# Antibody substitutions against a HypC-family chaperone

The target is a HypC/HybG/HupF family hydrogenase formation chaperone from the Terrabacteria group.

Target sequence: MCLGLPGRVVDVTPGTDLARVDVAGIVRDIDLGLLDGPFVPGDYVLIHSGFALERMTTEEARDALDVFAGGSVVGRDETSEGTTP

Starting Fv, with heavy (HC) and light (LC) chains each numbered sequentially: VH: QVQLVQSGAEVKKPGASVKVSCKASGYTFTDYSIHWVRQAPGQGLEWMGYIHFAVGATKYHQNFKDRVTMTRDTSISTAYMELSRLRSDDTAVYYCARLKDQDSPTRVFAYWGQGTTVTVSS VL: DIVMSQSPSSLSASVGDRVTITCKSSQSIYISYSGKNYLAWYQQKPGKSPKLLIYWASTLESGVPDRFSGSGSGTDFTLTISSLQPEDFATYYCQQPYSGWTFGQGTKLEIK

The predicted pose of the binder on its target:
């Protein structure tokens, strides 16, 4: 399984597959077309190569972000270490 | 140097199926989707769908949804497109294509296979 | 689907001419937060695969001669060849990758 990044839906444009998604602090166009809608601001998705692959719960997204943040200078071990995907 | 090399020409009867392969090289195969586009003789380009190689998720254009299956074999960096219940109007050149960028900010097709001619005739 | 309509369907021109091909989308393909129009242009010669010329409406793909340029916004776009060369004989397609991927019907450019 490839690793993706969690993203939080900021805005959706009705009638398109694209949404504005906050990915690690940067808002990007992400294709939601592989997933069944509807999406609303605050929804989380797993992103790889510009495409959302799965819906995530808030807890799943936090756990996944903890895994990726652990590889950065500002990242630290989180209390949810054992729940990362 | 990204390359997409497709299988050779096919001649089929109506009602049969065809499976076209697209072997990728020169990049990390699992980081990109492969799209399929066809072109009937003398006609324009028609997007058919794509497969996301990391997880094998697919999206098909509605016109092909009932007849197309896109798969991949990551061990040999190869994508496949199978079209079933062929009709004479499926006669076309079938291309595989890859997006320009890994993160897909442009969403454009920078890399194309050479095309595979499929002829459907009785 | 977003419908892409090209004009003209075919065009005859001489070497050295300035050529303009238009493309209209059935809805806006502008992304406000990025400031980009999701519009691409491709060139296709007989028997060959399409070749990307322009993306984001006006950004030239690497290796494409600067006689090619793209312009436009929202729903109305143009491809311009400032001084037509013999190797520019081809069919040209616009494409939107904003919602799905759809192509215009093509413009065949013939050299007189």
């Amino acid at each position: 399984m490839c690793l993706g990044l969690p993203g939080r839906v900021v805005d959706v444009t009705p009638g398109t597959d694209l949404a504005r998604v906050d990915v690690a602090g940067i808002v990007r166009d992400i294709d939601l077309g592989l997933l069944d809608g509807p999406f609303v601001p605050g929804d989380y998705v797993l992103i790889h190569s510009g495409f959302a692959l799965e819906r995530m719960t808030t807890e799943e997204a936090r756990d996944a972000l903890d895994v990726f943040a652990g590889g950065s200078v500002v990242g630290r071990d989180e209390t949810s270490e054992g729940t990362t995907p | 140097q990204v390359q997409l090399v497709q299988s050779g020409a096919e001649v089929k009867k109506p009602g049969a199926s065809v499976k076209v392969s697209c072997k990728a090289s020169g990049y990390t195969f699992t980081d990109y989707s492969i799209h399929w586009v066809r072109q009937a003789p003398g006609q324009g380009l028609e997007w058919m769908g794509y497969i996301h190689f990391a997880v094998g998720a697919t999206k098909y254009h509605q016109n092909f949804k009932d007849r197309v299956t896109m798969t991949r074999d990551t061990s040999i960096s190869t994508a496949y497109m199978e079209l079933s219940r062929l009709r004479s109007d499926d006669t076309a050149v079938y291309y595989c294509a890859r997006l320009k960028d890994q993160d897909s900010p442009t969403r454009v097709f920078a890399y194309w296979g050479q095309g595979t001619t499929v002829t459907v005739s009785s | 689907d977003i419908v892409m309509s090209q004009s003209p369907s075919s065009l005859s021109a001489s070497v050295g001419d300035r050529v303009t091909i238009t493309c209209k989308s059935s809805q806006s393909i502008y992304i406000s937060y990025s400031g980009k129009n999701y519009l691409a242009w491709y060139q296709q010669k007989p028997g060959k695969s399409p070749k990307l010329l322009i993306y984001w409406a006006s950004t030239l793909e690497s290796g494409v001669p600067d006689r090619f340029s793209g312009s436009g916004s929202g729903t109305d776009f143009t491809l311009t060849i400032s001084s037509l060369q013999p190797e520019d004989f081809a069919t040209y397609y616009c494409q939107q990758p904003y919602s799905g991927w759809t192509f215009g019907q093509g413009t065949k450019l013939e050299i007189k």

All structures and binding outcomes here are predicted by computer rather than measured.

## HC CDR3 and the flank of CDR2

Step 1. Is HC R107Q bad news for binding?

Prediction: Yes, very bad news. HC Arg107 forms a salt bridge with target Asp31 and rests against target Leu18. With the shorter, neutral glutamine, no reliable bound arrangement emerges, suggesting that arginine's charge and reach anchor the complex. The starting design remains the reference, meaning the best design so far.

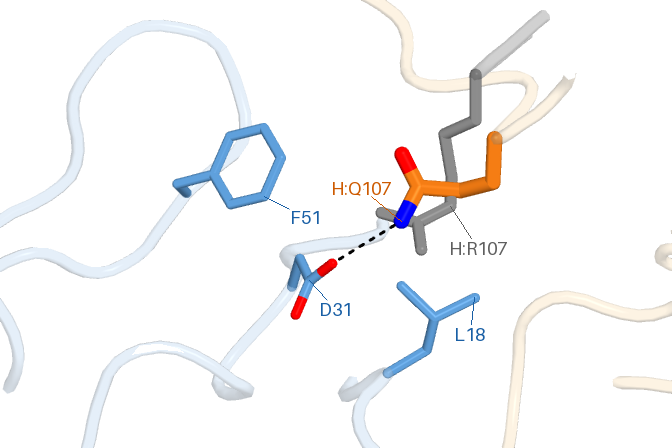
HC R107Q near target Leu18, Asp31 and Phe51, with the old side chain gray, the new one orange and target residues blue. Throughout, dashed lines are the polar contacts of just the one model drawn; only those that persist from model to model count as bonds in the text.

Step 2. Should HC Q102Y be considered a downgrade from the reference?

Prediction: No, an upgrade. Glutamine only grazes target Ser49 and Gly50, whereas tyrosine packs against Ser49. Neighbouring HC Asp103 also gains contact with that serine and a hydrogen bond to the Gly50 backbone. The broad ring probably helps seat the loop, and Y102 joins the reference as HC Tyr102.

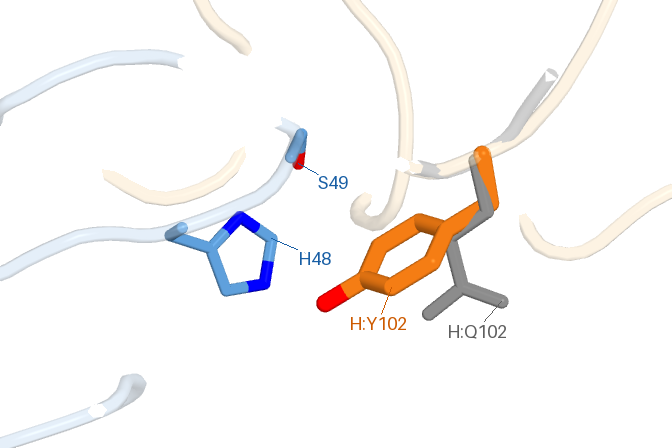
HC Q102Y beside target His48 and Ser49.

Step 3. Does binding get worse or better with HC K59S?

Prediction: Worse, most likely. HC Lys59 pairs with target Asp17, lies against target Gly33 and hydrogen-bonds to its backbone. Serine, short and uncharged, merely brushes target Gly33 and Leu34. Other contacts also go, including a salt bridge from HC Asp103 to target Arg28. Lysine stays.

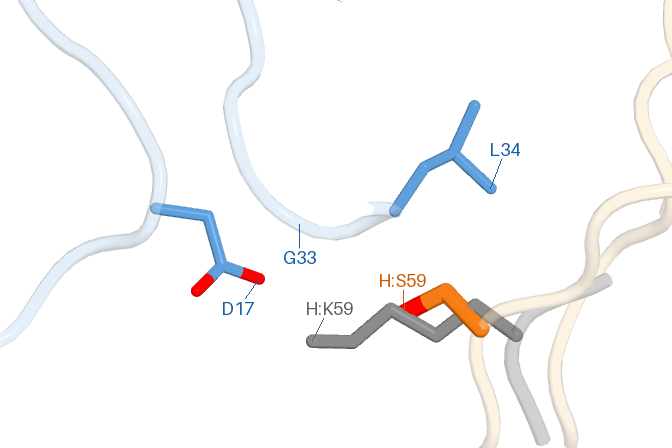
HC K59S with target Asp17, Gly33 and Leu34.

Step 4. Is HC P105R bad news for binding?

Prediction: No, it is good news. Neither residue touches the target consistently, so direct contacts do not explain the gain. HC Ser104 acquires a hydrogen bond to the backbone of target Ser49, while HC Asp103 loses its contacts with target Ser49 and Gly50. Removing the rigid proline may let the loop settle differently. Arg105 is carried forward.

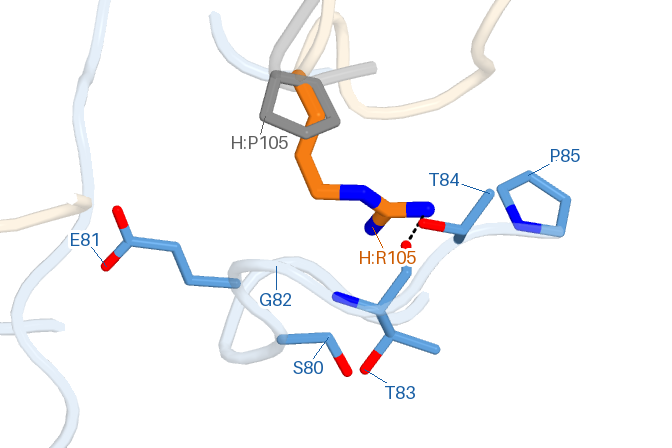
HC P105R near target Ser80 through Pro85, with the old binder overlaid on the new pose.

Step 5. Does HC K59R count as a downgrade?

Prediction: No, essentially a lateral move. Arginine preserves the salt bridge to target Asp17 and the packing against Gly33, though not the backbone hydrogen bond, and some LC contacts rearrange. Together with step 3, this suggests that either long, positive side chain serves. The reference keeps lysine.

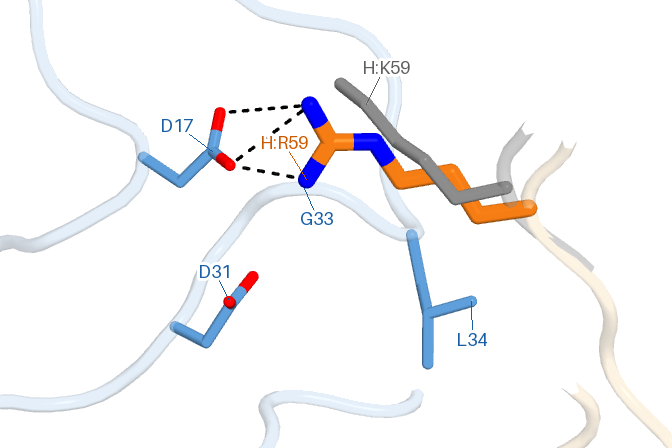
HC K59R among target Asp17, Asp31, Gly33 and Leu34.

## The HC loops around target His48 and Phe51

Step 6. Is binding worse or better with HC T30R?

Prediction: Most likely neither. Threonine skims target His48, and arginine skims both His48 and Leu3. The added length and charge appear to find no partner at this edge of the interface, and the reference is unchanged.

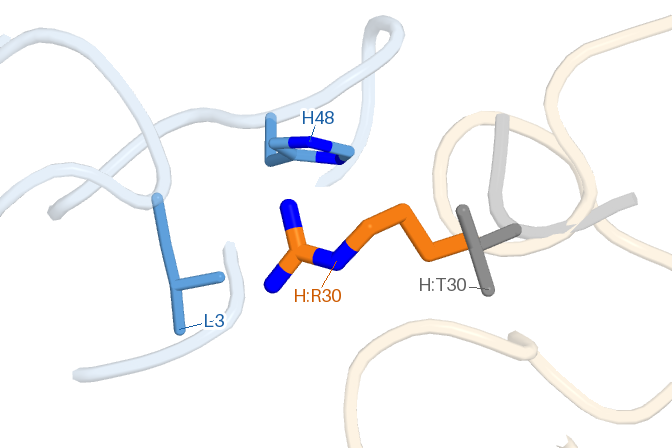
HC T30R near target Leu3 and His48.

Step 7. Is HC A54V bad news for the antibody?

Prediction: No, neither good nor bad. Valine packs against target His48, which alanine hardly reaches, and HC Asp103 gains packing against target Arg28. Extra contact does not always bring a predicted benefit, and alanine is retained.

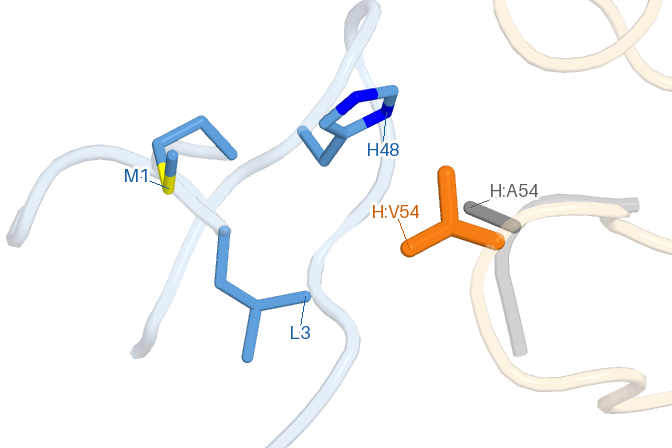
HC A54V with target Met1, Leu3 and His48.

Step 8. Should HC Y50S be considered a downgrade?

Prediction: Yes, a large one. HC Tyr50 lies against target Leu34 and Phe51, and with serine the complex cannot be placed with confidence. Serine keeps a hydroxyl but lacks the ring, so coverage of this hydrophobic patch is probably what matters. Tyrosine stays.

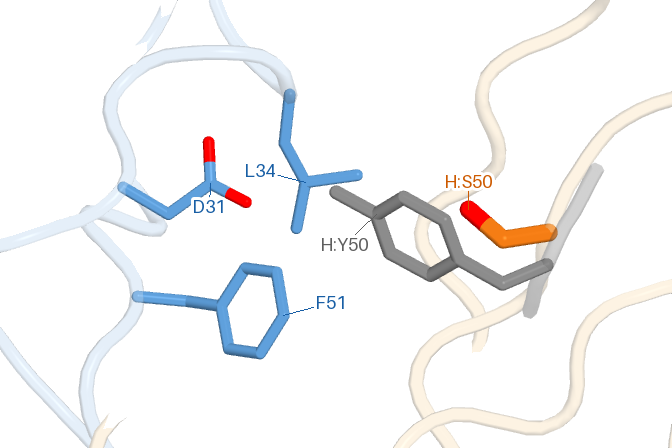
HC Y50S beside target Asp31, Leu34 and Phe51.

Step 9. Does binding get worse or better with HC D101I?

Prediction: Worse, most likely. Neither side chain makes lasting contact with the target, yet the binder shifts. HC Leu99 leaves target Phe51, LC Tyr98 leaves target Leu18, and HC Ser104 trades its hydrogen bond to target Ser49 for packing against Asp29. Aspartate may help indirectly by shaping the loop, and it is kept.

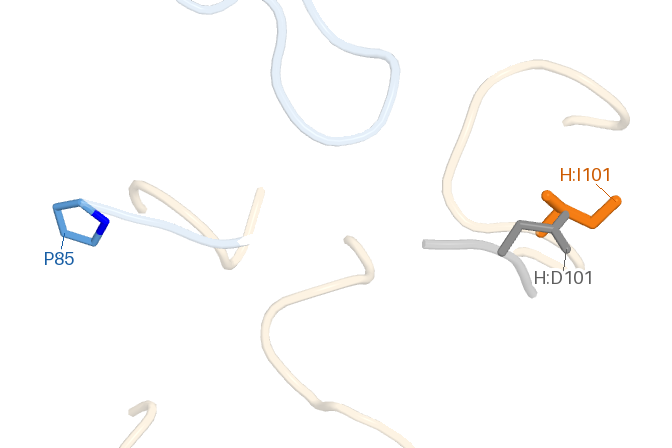
HC D101I with target Pro85.

Step 10. Is HC H52I bad news for binding?

Prediction: No, good news. Histidine contacts target Leu34, His48, Phe51 and Leu53, and isoleucine keeps the three hydrophobic partners while dropping His48. No contact is added, so the likely advantage is a nonpolar side chain better matched to a greasy surface. Ile52 enters the reference.

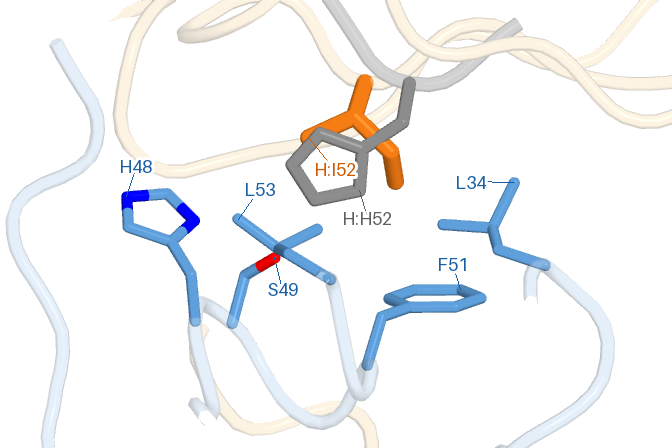
HC H52I among target Leu34, His48, Phe51 and Leu53.

## The LC loops and the hydrophobic patch

Step 11. Is LC Y38R a downgrade from the reference?

Prediction: No, a sideways move. Tyrosine packs against target Leu18 and Asp29 and hydrogen-bonds to the latter. Arginine makes a salt bridge to Asp29 but gives up Leu18, which LC Tyr98 picks up, and the LC CDR3 backbone gains hydrogen bonds to target Asp17. The exchanges seem to balance, and tyrosine remains.

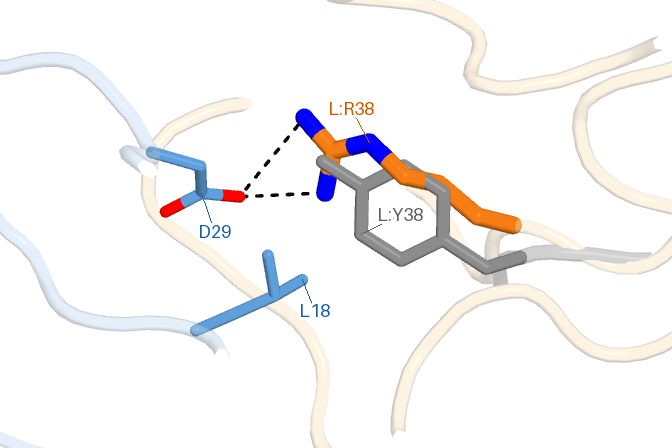
LC Y38R beside target Leu18 and Asp29.

Step 12. Does HC Y50D make binding worse or better?

Prediction: Much worse, most likely. Tyrosine's packing against target Leu34 and Phe51 dwindles to a glancing contact with Phe51. As in step 8, the ring is gone, and placing a charge beside nonpolar residues may add a cost. The substitution is dropped.

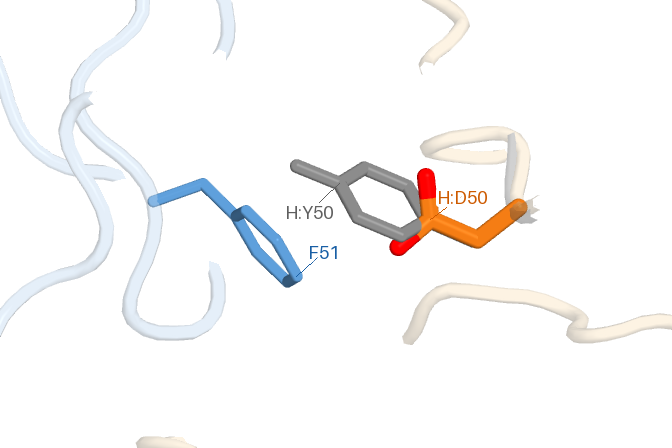
HC Y50D near target Phe51, with the old binder overlaid on the new pose.

Step 13. Is LC P97G bad news for binding?

Prediction: No, it is good news. Proline has no consistent target contact and glycine only grazes target Leu18, but the binder repositions. HC Ser33 meets target Phe51, and HC Ser104 forms a backbone-to-backbone hydrogen bond with target Asp29. In exchange, HC Ala57 and Leu99 lose hydrophobic contacts, and HC Asp103 leaves its salt bridge with target Arg28 to sit near the like-charged Asp29. Glycine's flexibility may permit a better overall fit, though these mixed changes do not establish why. Gly97 is carried forward.

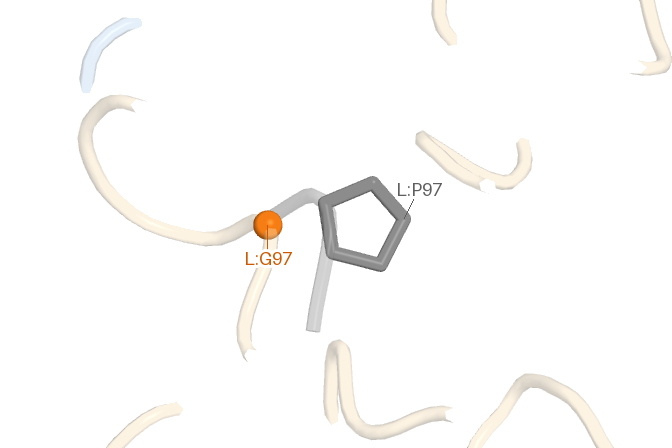
LC P97G, with no target residue near enough to draw.

## HC CDR3 and CDR2, from target Arg28 to Phe51

Step 14. Should HC D103Y be considered a downgrade?

Prediction: Yes, a downgrade. Tyrosine removes the negative charge near target Asp29 and packs against target Arg28 and Glu78. However, the binder moves again: HC Ser33 loses target Phe51, and HC Ser104 loses its hold on target Asp29 and Ile30. These losses may outweigh the new contacts, and aspartate stays.

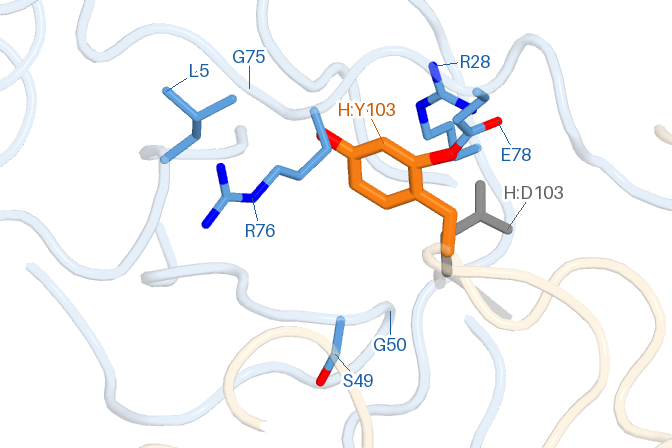
HC D103Y near target residues including Arg28, Arg76 and Glu78, with the old binder overlaid on the new pose.

Step 15. Does binding get worse or better with HC I52D?

Prediction: Far worse, most likely. Isoleucine now packs against target Phe51, whereas aspartate only brushes target His48 and Leu53. HC Ser33 also loses Phe51, and packing gained elsewhere does not appear to compensate. The order of isoleucine, then histidine, then aspartate suggests that this site rewards nonpolar character. Isoleucine is retained.

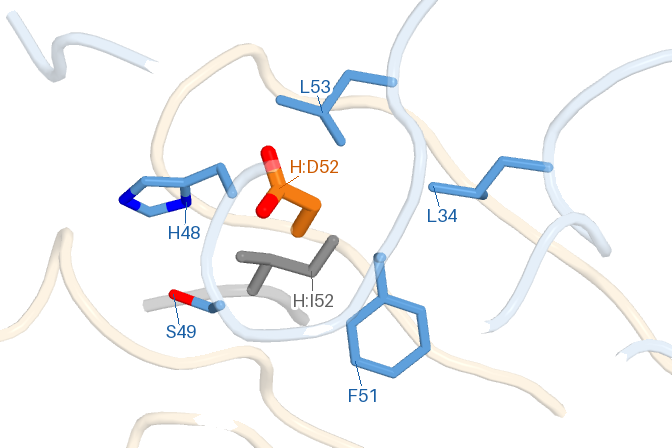
HC I52D among target Leu34, His48, Phe51 and Leu53.

Step 16. Is HC Y102P bad news for binding?

Prediction: No, neither good nor bad. In the current arrangement tyrosine leans on target Arg28, while proline instead makes a backbone-to-backbone hydrogen bond with target Gly50. One interaction apparently replaces the other, so an aromatic ring does not seem essential here. The reference keeps tyrosine.

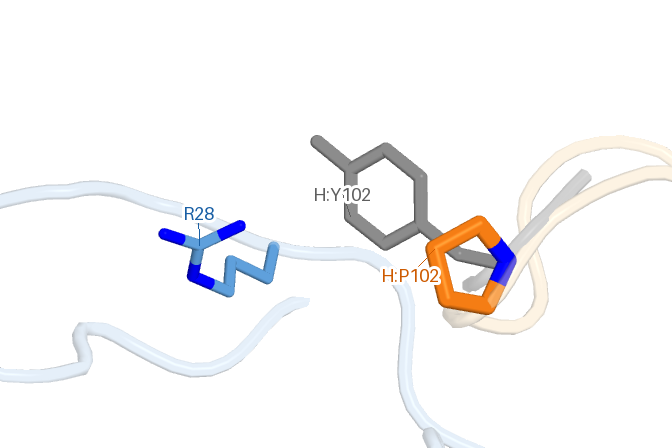
HC Y102P beside target Arg28.

Step 17. Does HC R105Y count as a downgrade?

Prediction: No, essentially a lateral move. Arginine by now rests against target Asp29, which tyrosine scarcely reaches. HC Ser104 gains packing against Asp29 while losing contacts with target Ile30 and Gly50. This fits the idea that step 4 owes more to removing proline than to adding charge, although the pose has since changed. Arginine stays.

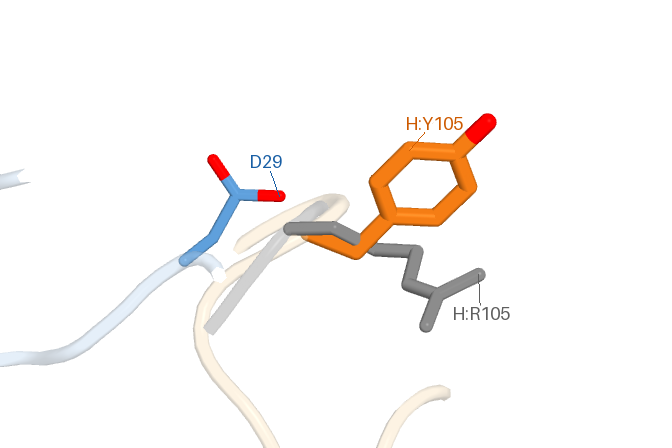
HC R105Y beside target Asp29.

## What the target wants from a binder

The best design combines HC H52I/Q102Y/P105R with LC P97G. It is predicted to bind far better than the start, with a confidently modelled interface.

Final sequence: VH: QVQLVQSGAEVKKPGASVKVSCKASGYTFTDYSIHWVRQAPGQGLEWMGYIIFAVGATKYHQNFKDRVTMTRDTSISTAYMELSRLRSDDTAVYYCARLKDYDSRTRVFAYWGQGTTVTVSS VL: DIVMSQSPSSLSASVGDRVTITCKSSQSIYISYSGKNYLAWYQQKPGKSPKLLIYWASTLESGVPDRFSGSGSGTDFTLTISSLQPEDFATYYCQQGYSGWTFGQGTKLEIK

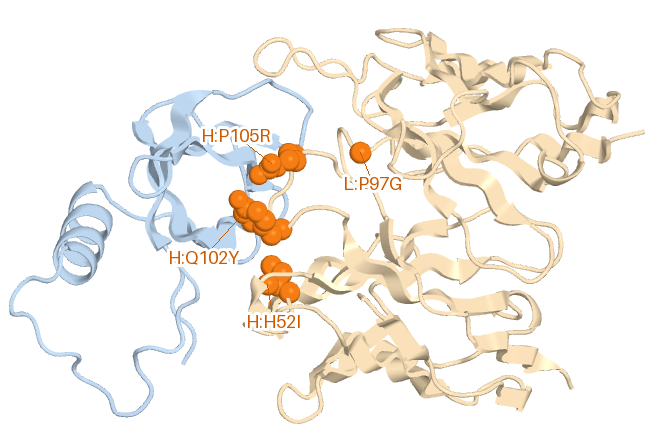
The whole final complex, with the target pale blue, the binder pale orange and side chains that differ from the start as orange spheres.

The predictions favor hydrophobic cover for target Leu34, Phe51 and Leu53, with an aromatic ring at HC 50 and a nonpolar side chain at HC 52. They also favor two long, positive side chains. One is HC Arg107, which pairs with target Asp17 and Asp31 in the final model, and the other is lysine or arginine at HC 59, beside target Gly33. LC Tyr33 and Tyr98 line the target stretch from Asp11 to Arg20, though no substitution tests them.

In the CDR3 loops, the predictions prefer glycine to proline at LC 97, arginine or tyrosine at HC 105, and tyrosine or proline at HC 102. They disfavor small polar residues at HC 50, aspartate on the hydrophobic patch, and shorter, neutral replacements at HC 59 or 107. They also argue against swapping HC Asp101 or Asp103 for bulkier, less polar residues, even where the aspartate looks idle or awkwardly placed.